Designing a helical minibinder against a Fur-family nickel uptake regulator

A surface that mixes arginines with exposed hydrocarbon sets a binder two chemical tasks: it must shield nonpolar groups from water while leaving charged groups solvated or paired. This site on the Fur-family nickel uptake regulator from Streptoalloteichus is such a surface, with leucines, prolines, threonines and arginines spread over helices and loops. All structures and changes in binding described here are computational predictions rather than experimental observations.

The target sequence, which may be one domain of the protein, is: MDTSLRRTLHERGMRMTPQRQLVLDAVRDLEHATPEQICQHVQRTAPTVNITTIYRTLDLMERLGLVRHTHLGHGAPVYSVEDHEHVHLVCHRCGHVDEVPCETLSGLVEQLRHDRGFNLDATHVALHGVCAGCVTTPDKPGEPT

The starting design, a 71-residue minibinder with two helices facing the site, is: NEAQKEFLEAHYEYLIEEYNFIKKLKKMLKKSKSKKEKKIIRKAIRYFKKELKEQMLIYKQNLEVYLKENQ

Co-folded model of the target and the binder:
């Protein structure tokens, strides 16, 4: 009885509020969005939500393992739904984020494990480079990396 | 708009469910014979009442905006 009661109360307290669900839906819909972009998206449905609430909600969701953030360089972090199956490809020319299966790195994972005993966590790897679109476009001199 | 209406409807249902859960907890408190169990239930009632109050305010604020925009 007491064990069931504690479990019921815990599960009820962890229940997603409608406002938190809106934020999670926005993260999923926008893919790689800043908190400001998420806020603007949520405000279409819940106009009274402010940016402080968005930051607080994203922090909670990250602690719960529902979302994660990535830095795309010098700008604000972007948020996406937690994904244990993909590696991010970040173009440092245009900032585009693409996703490839973690298995794409399986050879590297095995090599590091075999050669150095290092267990690479491919789900927390971001690979920076130049996307196909930017490679086919002439470079502008002096652009910082 | 339709997304605002759907959100308000979902939020209203959430409030009703939370209110009913608090009533269920009050009923359980009255029936409980265990001092330790009663203490747990009292703490839960306080927590969910505070949560309900906060969510009612958020609902009211968003409802007011919705009604103003649809006059």
């Amino acid at each position: 009885m007491d064990t069931s009661l504690r479990r019921t109360l815990h599960e009820r307290g962890m229940r997603m509020t409608p406002q938190r669900q809106l934020v999670l839906d926005a993260v999923r819909d926008l893919e790689h969005a800043t908190p400001e972009q998420i806020c603007q998206h949520v405000q279409r449905t819940a106009p009274t939500v402010n940016i402080t609430t968005i930051y607080r909600t994203l922090d909670l969701m990250e602690r719960l393992g529902l979302v994660r953030h990535t830095h795309l360089g010098h700008g604000a972090p972007v948020y996406s739904v937690e994904d244990h199956e993909h590696v991010h490809l970040v173009c440092h020319r245009c900032g585009h984020v693409d996703e490839v299966p973690c298995e794409t790195l399986s050879g590297l994972v095995e090599q590091l494990r075999h050669d150095r005993g290092f267990n690479l966590d491919a789900t927390h790897v971001a690979l920076h480079g130049v996307c196909a679109g930017c490679v086919t476009t002439p470079d502008k001199p002096g652009e910082p990396t | 708009n339709e997304a605002q209406k759907e959100f308000l409807e979902a939020h209203y249902e959430y409030l009703i469910e939370e209110y009913n859960f608090i009533k269920k907890l009050k009923k359980m408190l009255k029936k409980s014979k265990s001092k330790k169990e009663k203490k747990i239930i009292r703490k839960a009632i306080r927590y969910f009442k505070k949560e309900l109050k906060e969510q009612m305010l958020i609902y009211k604020q968003n409802l007011e905006v919705y009604l103003k925009e649809n006059q």

Each design edits the parent sequence, meaning the best one so far, and is compared with it. Target residues are identified as such, and all others belong to the binder.

1. A44V+Y47H is predicted to bind more weakly than the starting sequence. In the parent, A44 on the second helix rests against target L9, while Y47 only grazes target G13. Branched valine may crowd a space suited to a methyl group, but the variant cannot be placed reliably on the target, so its contacts offer no explanation. The parent is retained.

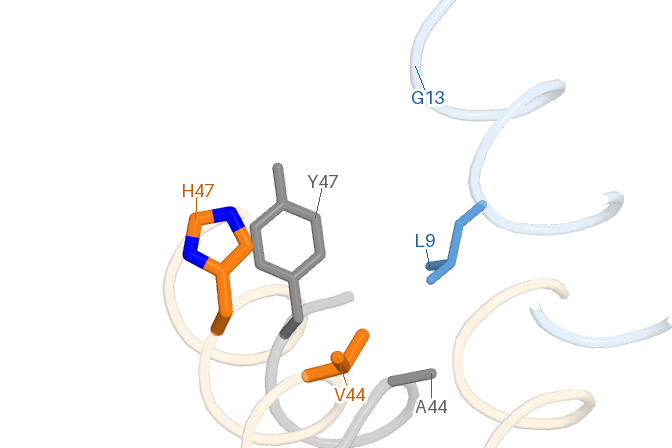
A44V+Y47H is shown with target L9 and G13, with old side chains in gray, new ones in orange and target residues in blue. Here and below, any dashes link polar atoms that lie close in one sampled model; the text follows the consensus of the predictions, so the two can differ.

2. Y14T+F48I is predicted to bind more weakly. Y14 on the first helix lies across target R15, T17 and P18, and F48 on the second covers target R12 and G13. Replacing both rings with smaller, branched side chains could leave these surfaces exposed. With no dependable model of the complex, this remains conjecture, and the parent stands.

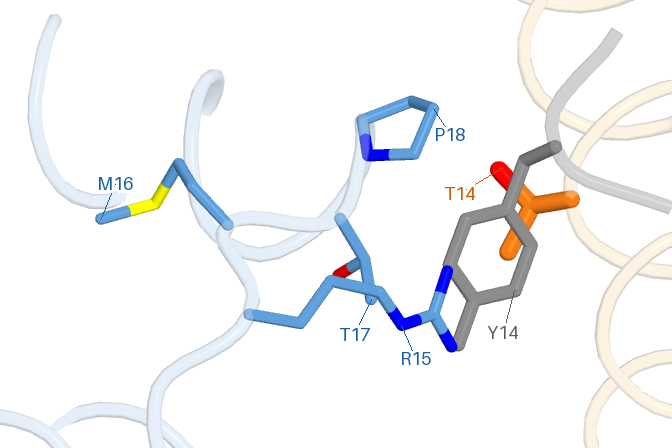
Y14T is shown beside target R15, M16, T17 and P18.

3. A3R+K36E+I58L is predicted to bind more tightly and becomes the parent sequence. K36 only brushes target R6, which shares its charge, whereas E36 forms a salt bridge with it. Farther along the second helix, L58 settles against target Q19 and V49, where isoleucine scarcely reaches target Q19. R3, like alanine, hardly meets target T45. Elsewhere, A10 gains contact with target P18, while L25 leaves target L9 and Q55 leaves target T17. Charge pairing and a better-fitting leucine are both plausible contributors.

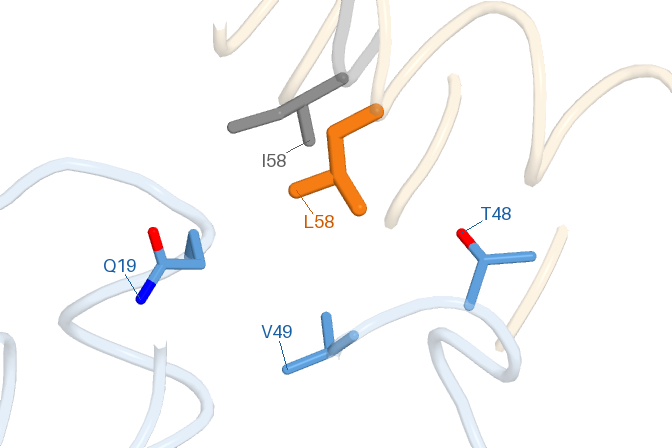
I58L is shown with target Q19, T48 and V49.

4. With Y14N+I40L, the binder is predicted to bind more tightly, and both edits are carried forward. N14 stays against target T17 and P18 and replaces the ring's contact with target R15 by a hydrogen bond, for which an amide oxygen is well suited. L40 keeps isoleucine's contacts with target L5 and R6 and extends to target L9. L25 also returns to target L9, and L58 meets target T48. The gain may come from the hydrogen bond, fuller burial of the target leucine, or both.

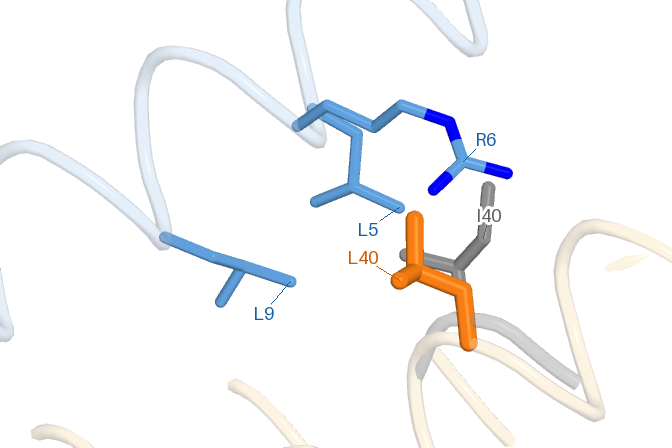
I40L is shown against target L5, R6 and L9.

5. K27R+E37K is predicted to bind about as tightly as the parent, which is kept. Neither side chain at position 27 has a lasting contact with the target. K37 removes the like-charge pairing of E37 with target D2 and still leans on target L5. That repulsion may cost little, perhaps because water screens it.

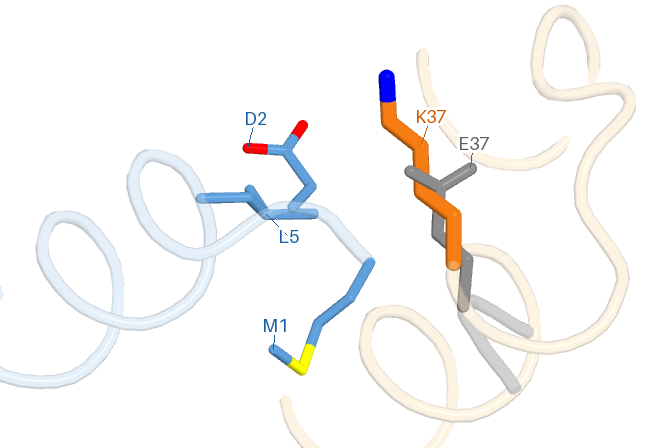
E37K is shown near target M1, D2 and L5.

6. E18W+F21E+I41F is predicted to bind much more weakly and is discarded. E18 on the first helix forms salt bridges with target R12 and R15, whereas W18 merely lies against target R15 and T17. E21 supplies a bridge to target R12 but gives up phenylalanine's cover of target L9, which L25 and L40 also leave. F41 adds target L9 to its contact with target L5, and Y47 gains hydrogen bonds to target R20 and the backbone of target G13. These additions apparently cannot offset the disturbed charge pairing and nonpolar packing.

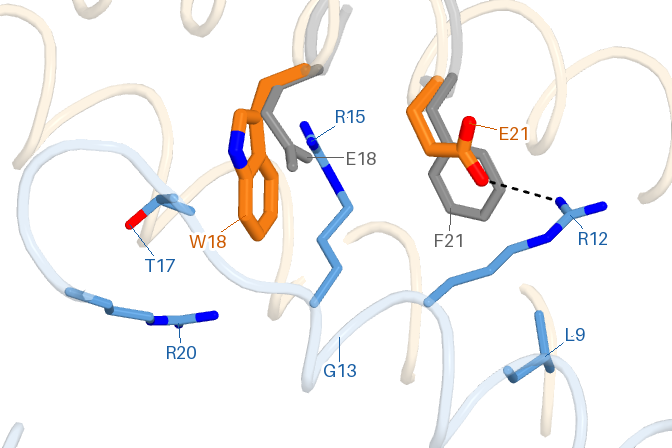
E18W+F21E is shown with target L9, R12, G13, R15, T17 and R20.

7. F21W+F48R+N62Y is predicted to bind more weakly, leaving the parent in place. The larger W21 stays on target R12 but exchanges target L9 for target T8. R48 largely loses phenylalanine's contact with target R12 and G13, and brings positive charge to an arginine-rich region. Late in the second helix, N62 hydrogen-bonds to target T48, including its backbone; Y62 bonds to target Q19 instead, while Q55 loses its own bond to that residue. Any of these changes could contribute.

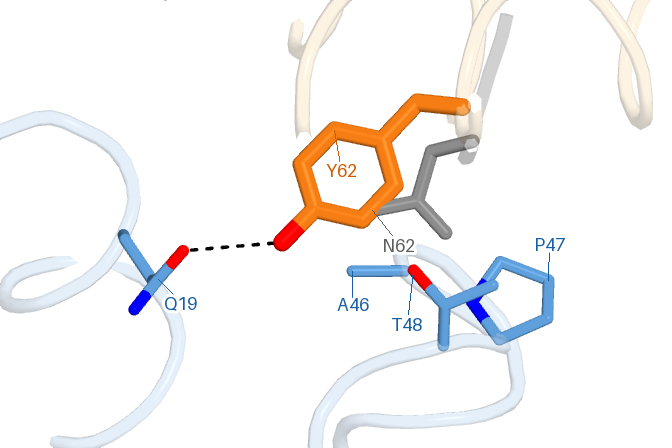
N62Y is shown with target Q19, A46, P47 and T48.

8. For A10M+L25M, predicted binding is essentially unchanged, and neither edit is adopted. M10 touches target P18 as alanine does, M25 has a fainter contact with target L9 than leucine, and L58 picks up target Q19. These first-helix positions may tolerate methionine, or small opposing effects may cancel.

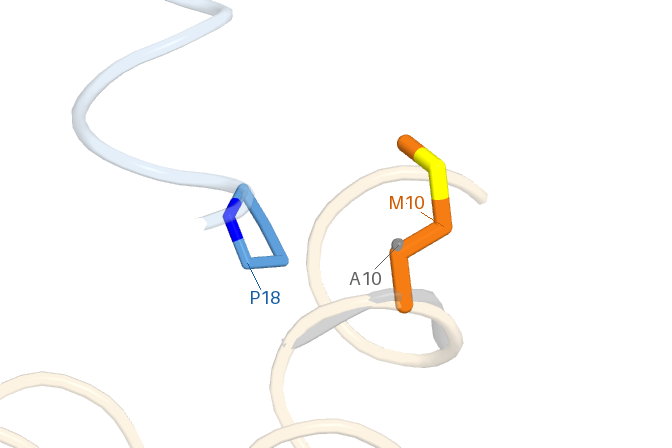
A10M is shown next to target P18.

9. F7R+E36R is predicted to bind much more weakly and is not kept. F7, early in the first helix, nestles among target P18, Q19, L22, T45 and A46, a largely nonpolar recess where a charge would probably be costly to bury. E36 no longer has a persistent target contact in this parent, which makes F7R the likelier cause. However, the variant yields no reliable bound structure to support that inference.

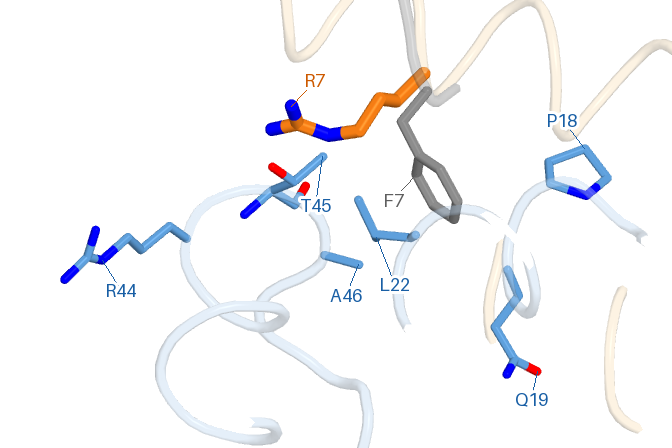
F7R, with the variant laid onto the parent's pose, is shown among target P18, Q19, L22, R44, T45 and A46.

10. N1D+E17W+E18Q is predicted to bind more weakly, so the parent persists. W17 lies against target R12 and R15 but lacks the charge with which glutamate pairs with arginine. Q18, similar in size to glutamate but neutral, loses the salt bridges and only skims target R15. D1 gives up a marginal contact with target R44. Neutralizing the neighbouring glutamates is the most plausible source of the loss.

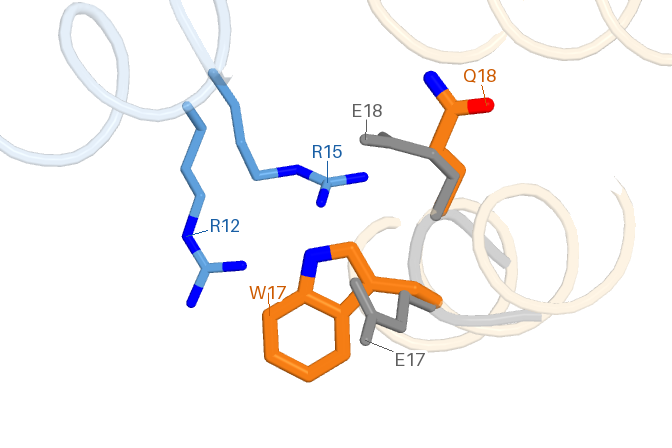
E17W+E18Q is shown facing target R12 and R15.

11. F21L+A44G+L58H is predicted to bind much more weakly and is set aside. L21 still meets target R12 but falls short of target L9, and G44 lacks the methyl group that touches the same leucine. Glycine also tends to destabilize helices. H58 trades leucine's contacts with target T48 and V49 for a hydrogen bond to target Q19. Meanwhile, Q55 loses its bond to target Q19 and E18 its bridge to target R12. Reduced nonpolar cover in both regions probably matters.

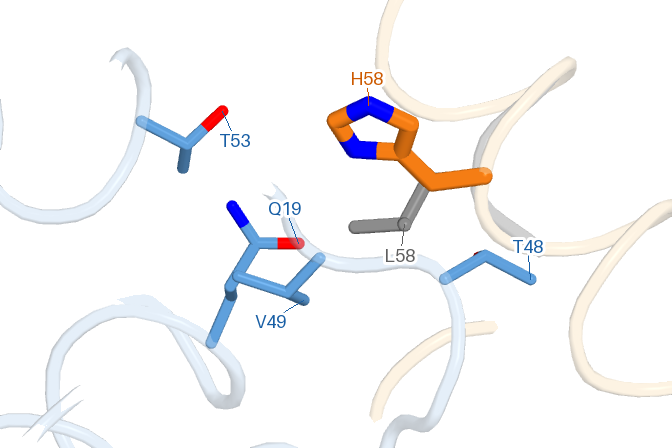
L58H is shown with target Q19, T48, V49 and T53.

12. A44M+L58Q is predicted to bind much more weakly, and the parent is retained. M44 preserves alanine's contact with target L9, although L25 loses it. Polar Q58 leaves target V49 and has only glancing contacts with target Q19 and T48, and the hydrogen bond from Q55 to target Q19 disappears. Position 58 seems to need a hydrophobic side chain, though crowding by methionine could share the blame.

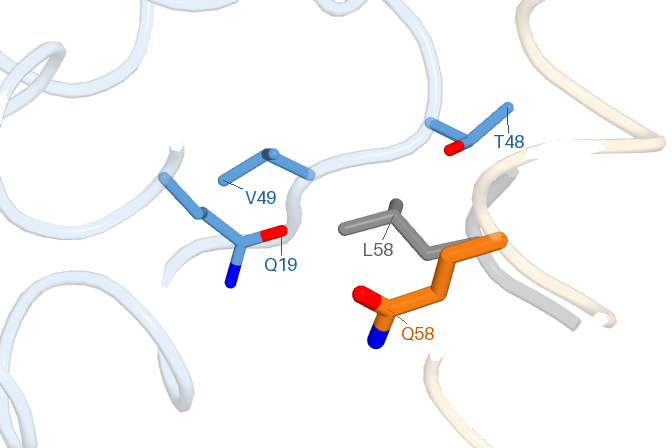
L58Q is shown with target Q19, T48 and V49.

13. R3A+N14Y, which restores the starting residues at both positions, is predicted to bind much more weakly and is dropped. Position 3 remains barely in reach of target T45. Y14 covers target T17 and P18 but lacks asparagine's hydrogen bond to target R15. H11 replaces A10 against target P18, while Q55 loses its bond to target Q19 and L58 leaves target T48. The bulky ring may shift how the binder sits, although the effect of R3A is not separated out.

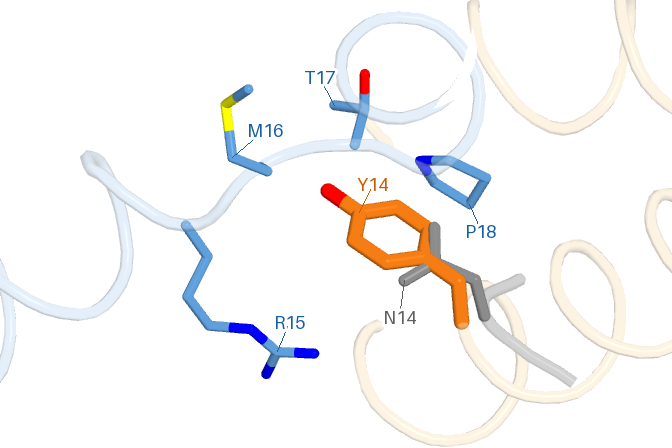
N14Y is shown beside target R15, M16, T17 and P18.

14. R3I+L58F is predicted to bind more tightly and becomes the new parent sequence. I3 makes a definite contact with target T45, which arginine only brushes. F58 keeps target V49 and exchanges target T48 for target Q19 and A46, so its ring spans the target's helix and loop. E37 also no longer lies close to target D2. Both edits plausibly bury more nonpolar surface around the site occupied by F7.

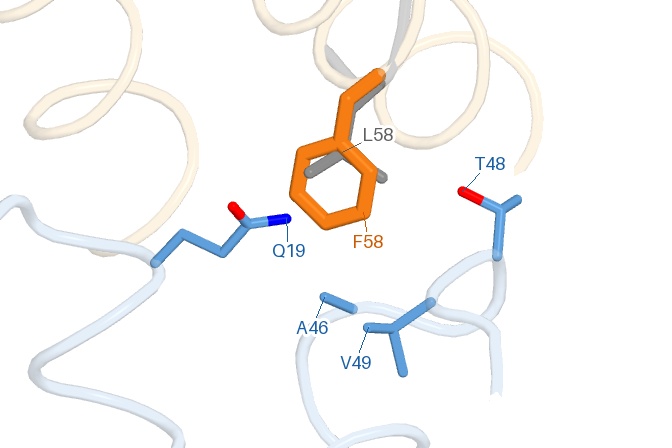
L58F is shown with target Q19, A46, T48 and V49.

15. F7Y+E18W is predicted to bind much more weakly and is not adopted. Y7 keeps phenylalanine's neighbours, target P18, Q19, L22, T45 and A46, but F58 loses target A46 and V49, perhaps because of the added hydroxyl. W18 forfeits the salt bridges to target R12 and R15 and makes only faint contacts. A bridge gained from E17 to target R15 apparently does not compensate.

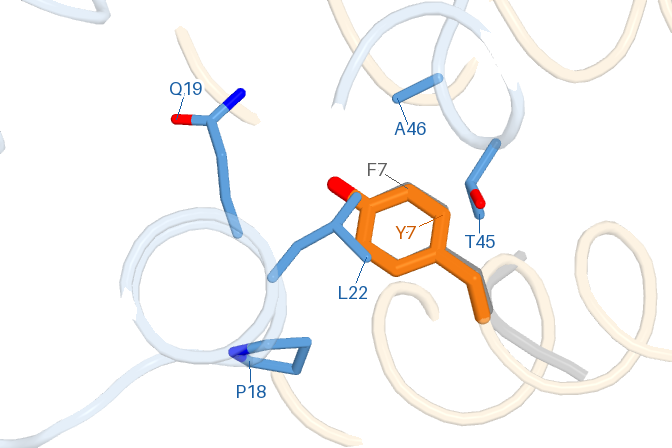
F7Y is shown among target P18, Q19, L22, T45 and A46.

16. With E17Y+E18W+F58N, the binder is predicted to bind much more weakly, and the parent stays. Y17 replaces a salt bridge to target R12 with a hydrogen bond, and both it and W18 lie against target R15. W18 also touches target R12, but neither ring offers a countercharge. Small, polar N58 abandons target A46 and V49 and scarcely meets target Q19, to which Q55 no longer bonds. Lost charge pairing and lost burial probably combine.

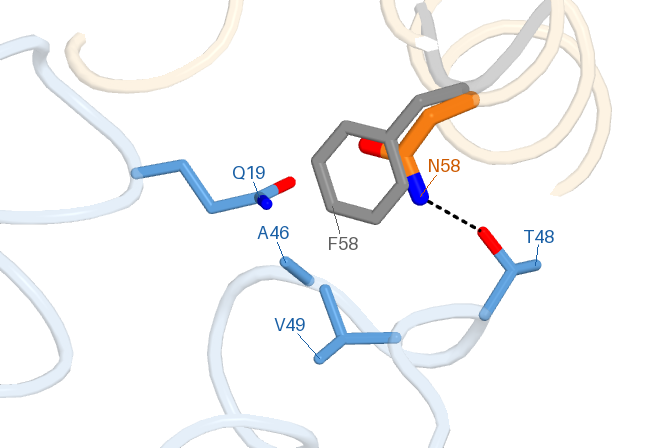
F58N is shown with target Q19, A46, T48 and V49.

17. I3L+N14Y+F58I is predicted to bind much more weakly and is not carried forward. L3 maintains the contact with target T45. Y14 spreads over target R15, T17 and P18 without asparagine's hydrogen bond, and H11 again replaces A10 at target P18. I58 loses target A46 and V49 and only grazes target Q19, suggesting that shape matters here as well as hydrophobicity. New interactions of N1 with the target R44 backbone and of E17 with target R15 do not appear to make up the loss.

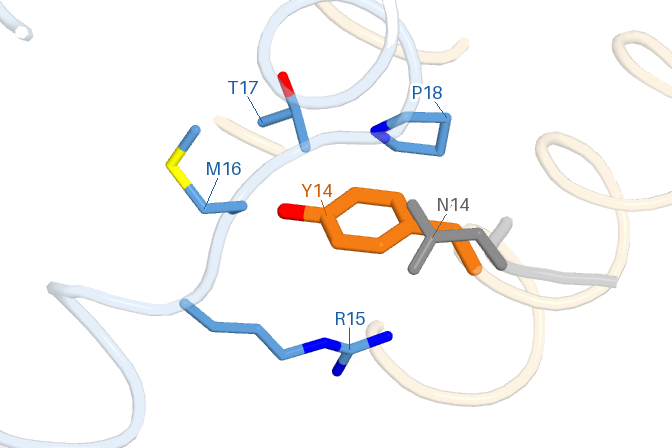
N14Y is shown with target R15, M16, T17 and P18.

Design 14 is the best overall. It differs from the start by A3I+Y14N+K36E+I40L+I58F, has a confidently modelled interface, and is predicted to bind much more tightly than the starting design.

Its sequence is: NEIQKEFLEAHYENLIEEYNFIKKLKKMLKKSKSKEEKKLIRKAIRYFKKELKEQMLFYKQNLEVYLKENQ

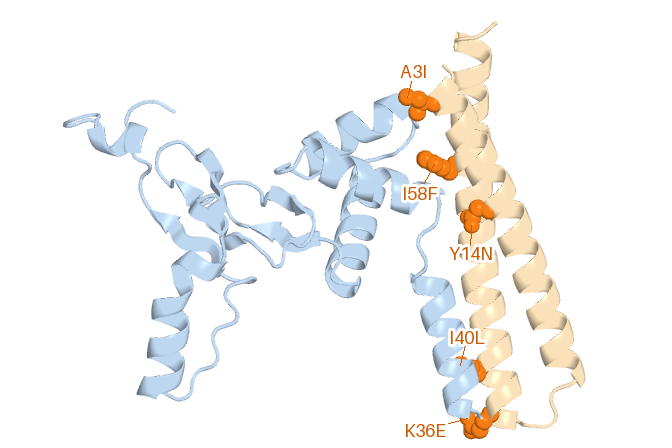
The final complex is shown with the target in pale blue, the binder in pale orange and the side chains that differ from the start as orange spheres.

The predictions favor a binder with two hydrophobic regions and a polar band between them, although every design combines edits and the preferences at single positions are therefore inferred. In one region, F7 fills the recess around target P18 and L22, I3 meets target T45, and F58 spans target Q19, A46 and V49. Position 58 appears to suit phenylalanine or leucine better than isoleucine or a polar residue. Alongside, the amides of Q55 and N62 hydrogen-bond to target Q19 and T48. In the other region, F21, L25, L40 and a small A44 surround target L9, while F48 covers target R12 and G13.

Between these regions, the predictions favor glutamates at 17 and 18 to pair with target R12 and R15, and asparagine at 14 to hydrogen-bond to target R15. They argue against replacing those glutamates with neutral or aromatic residues, adding polar groups at 7 or 58, and changing the size of residues 21 and 44. Positions 10, 25, 27 and 37 appear more tolerant, at least of the edits examined.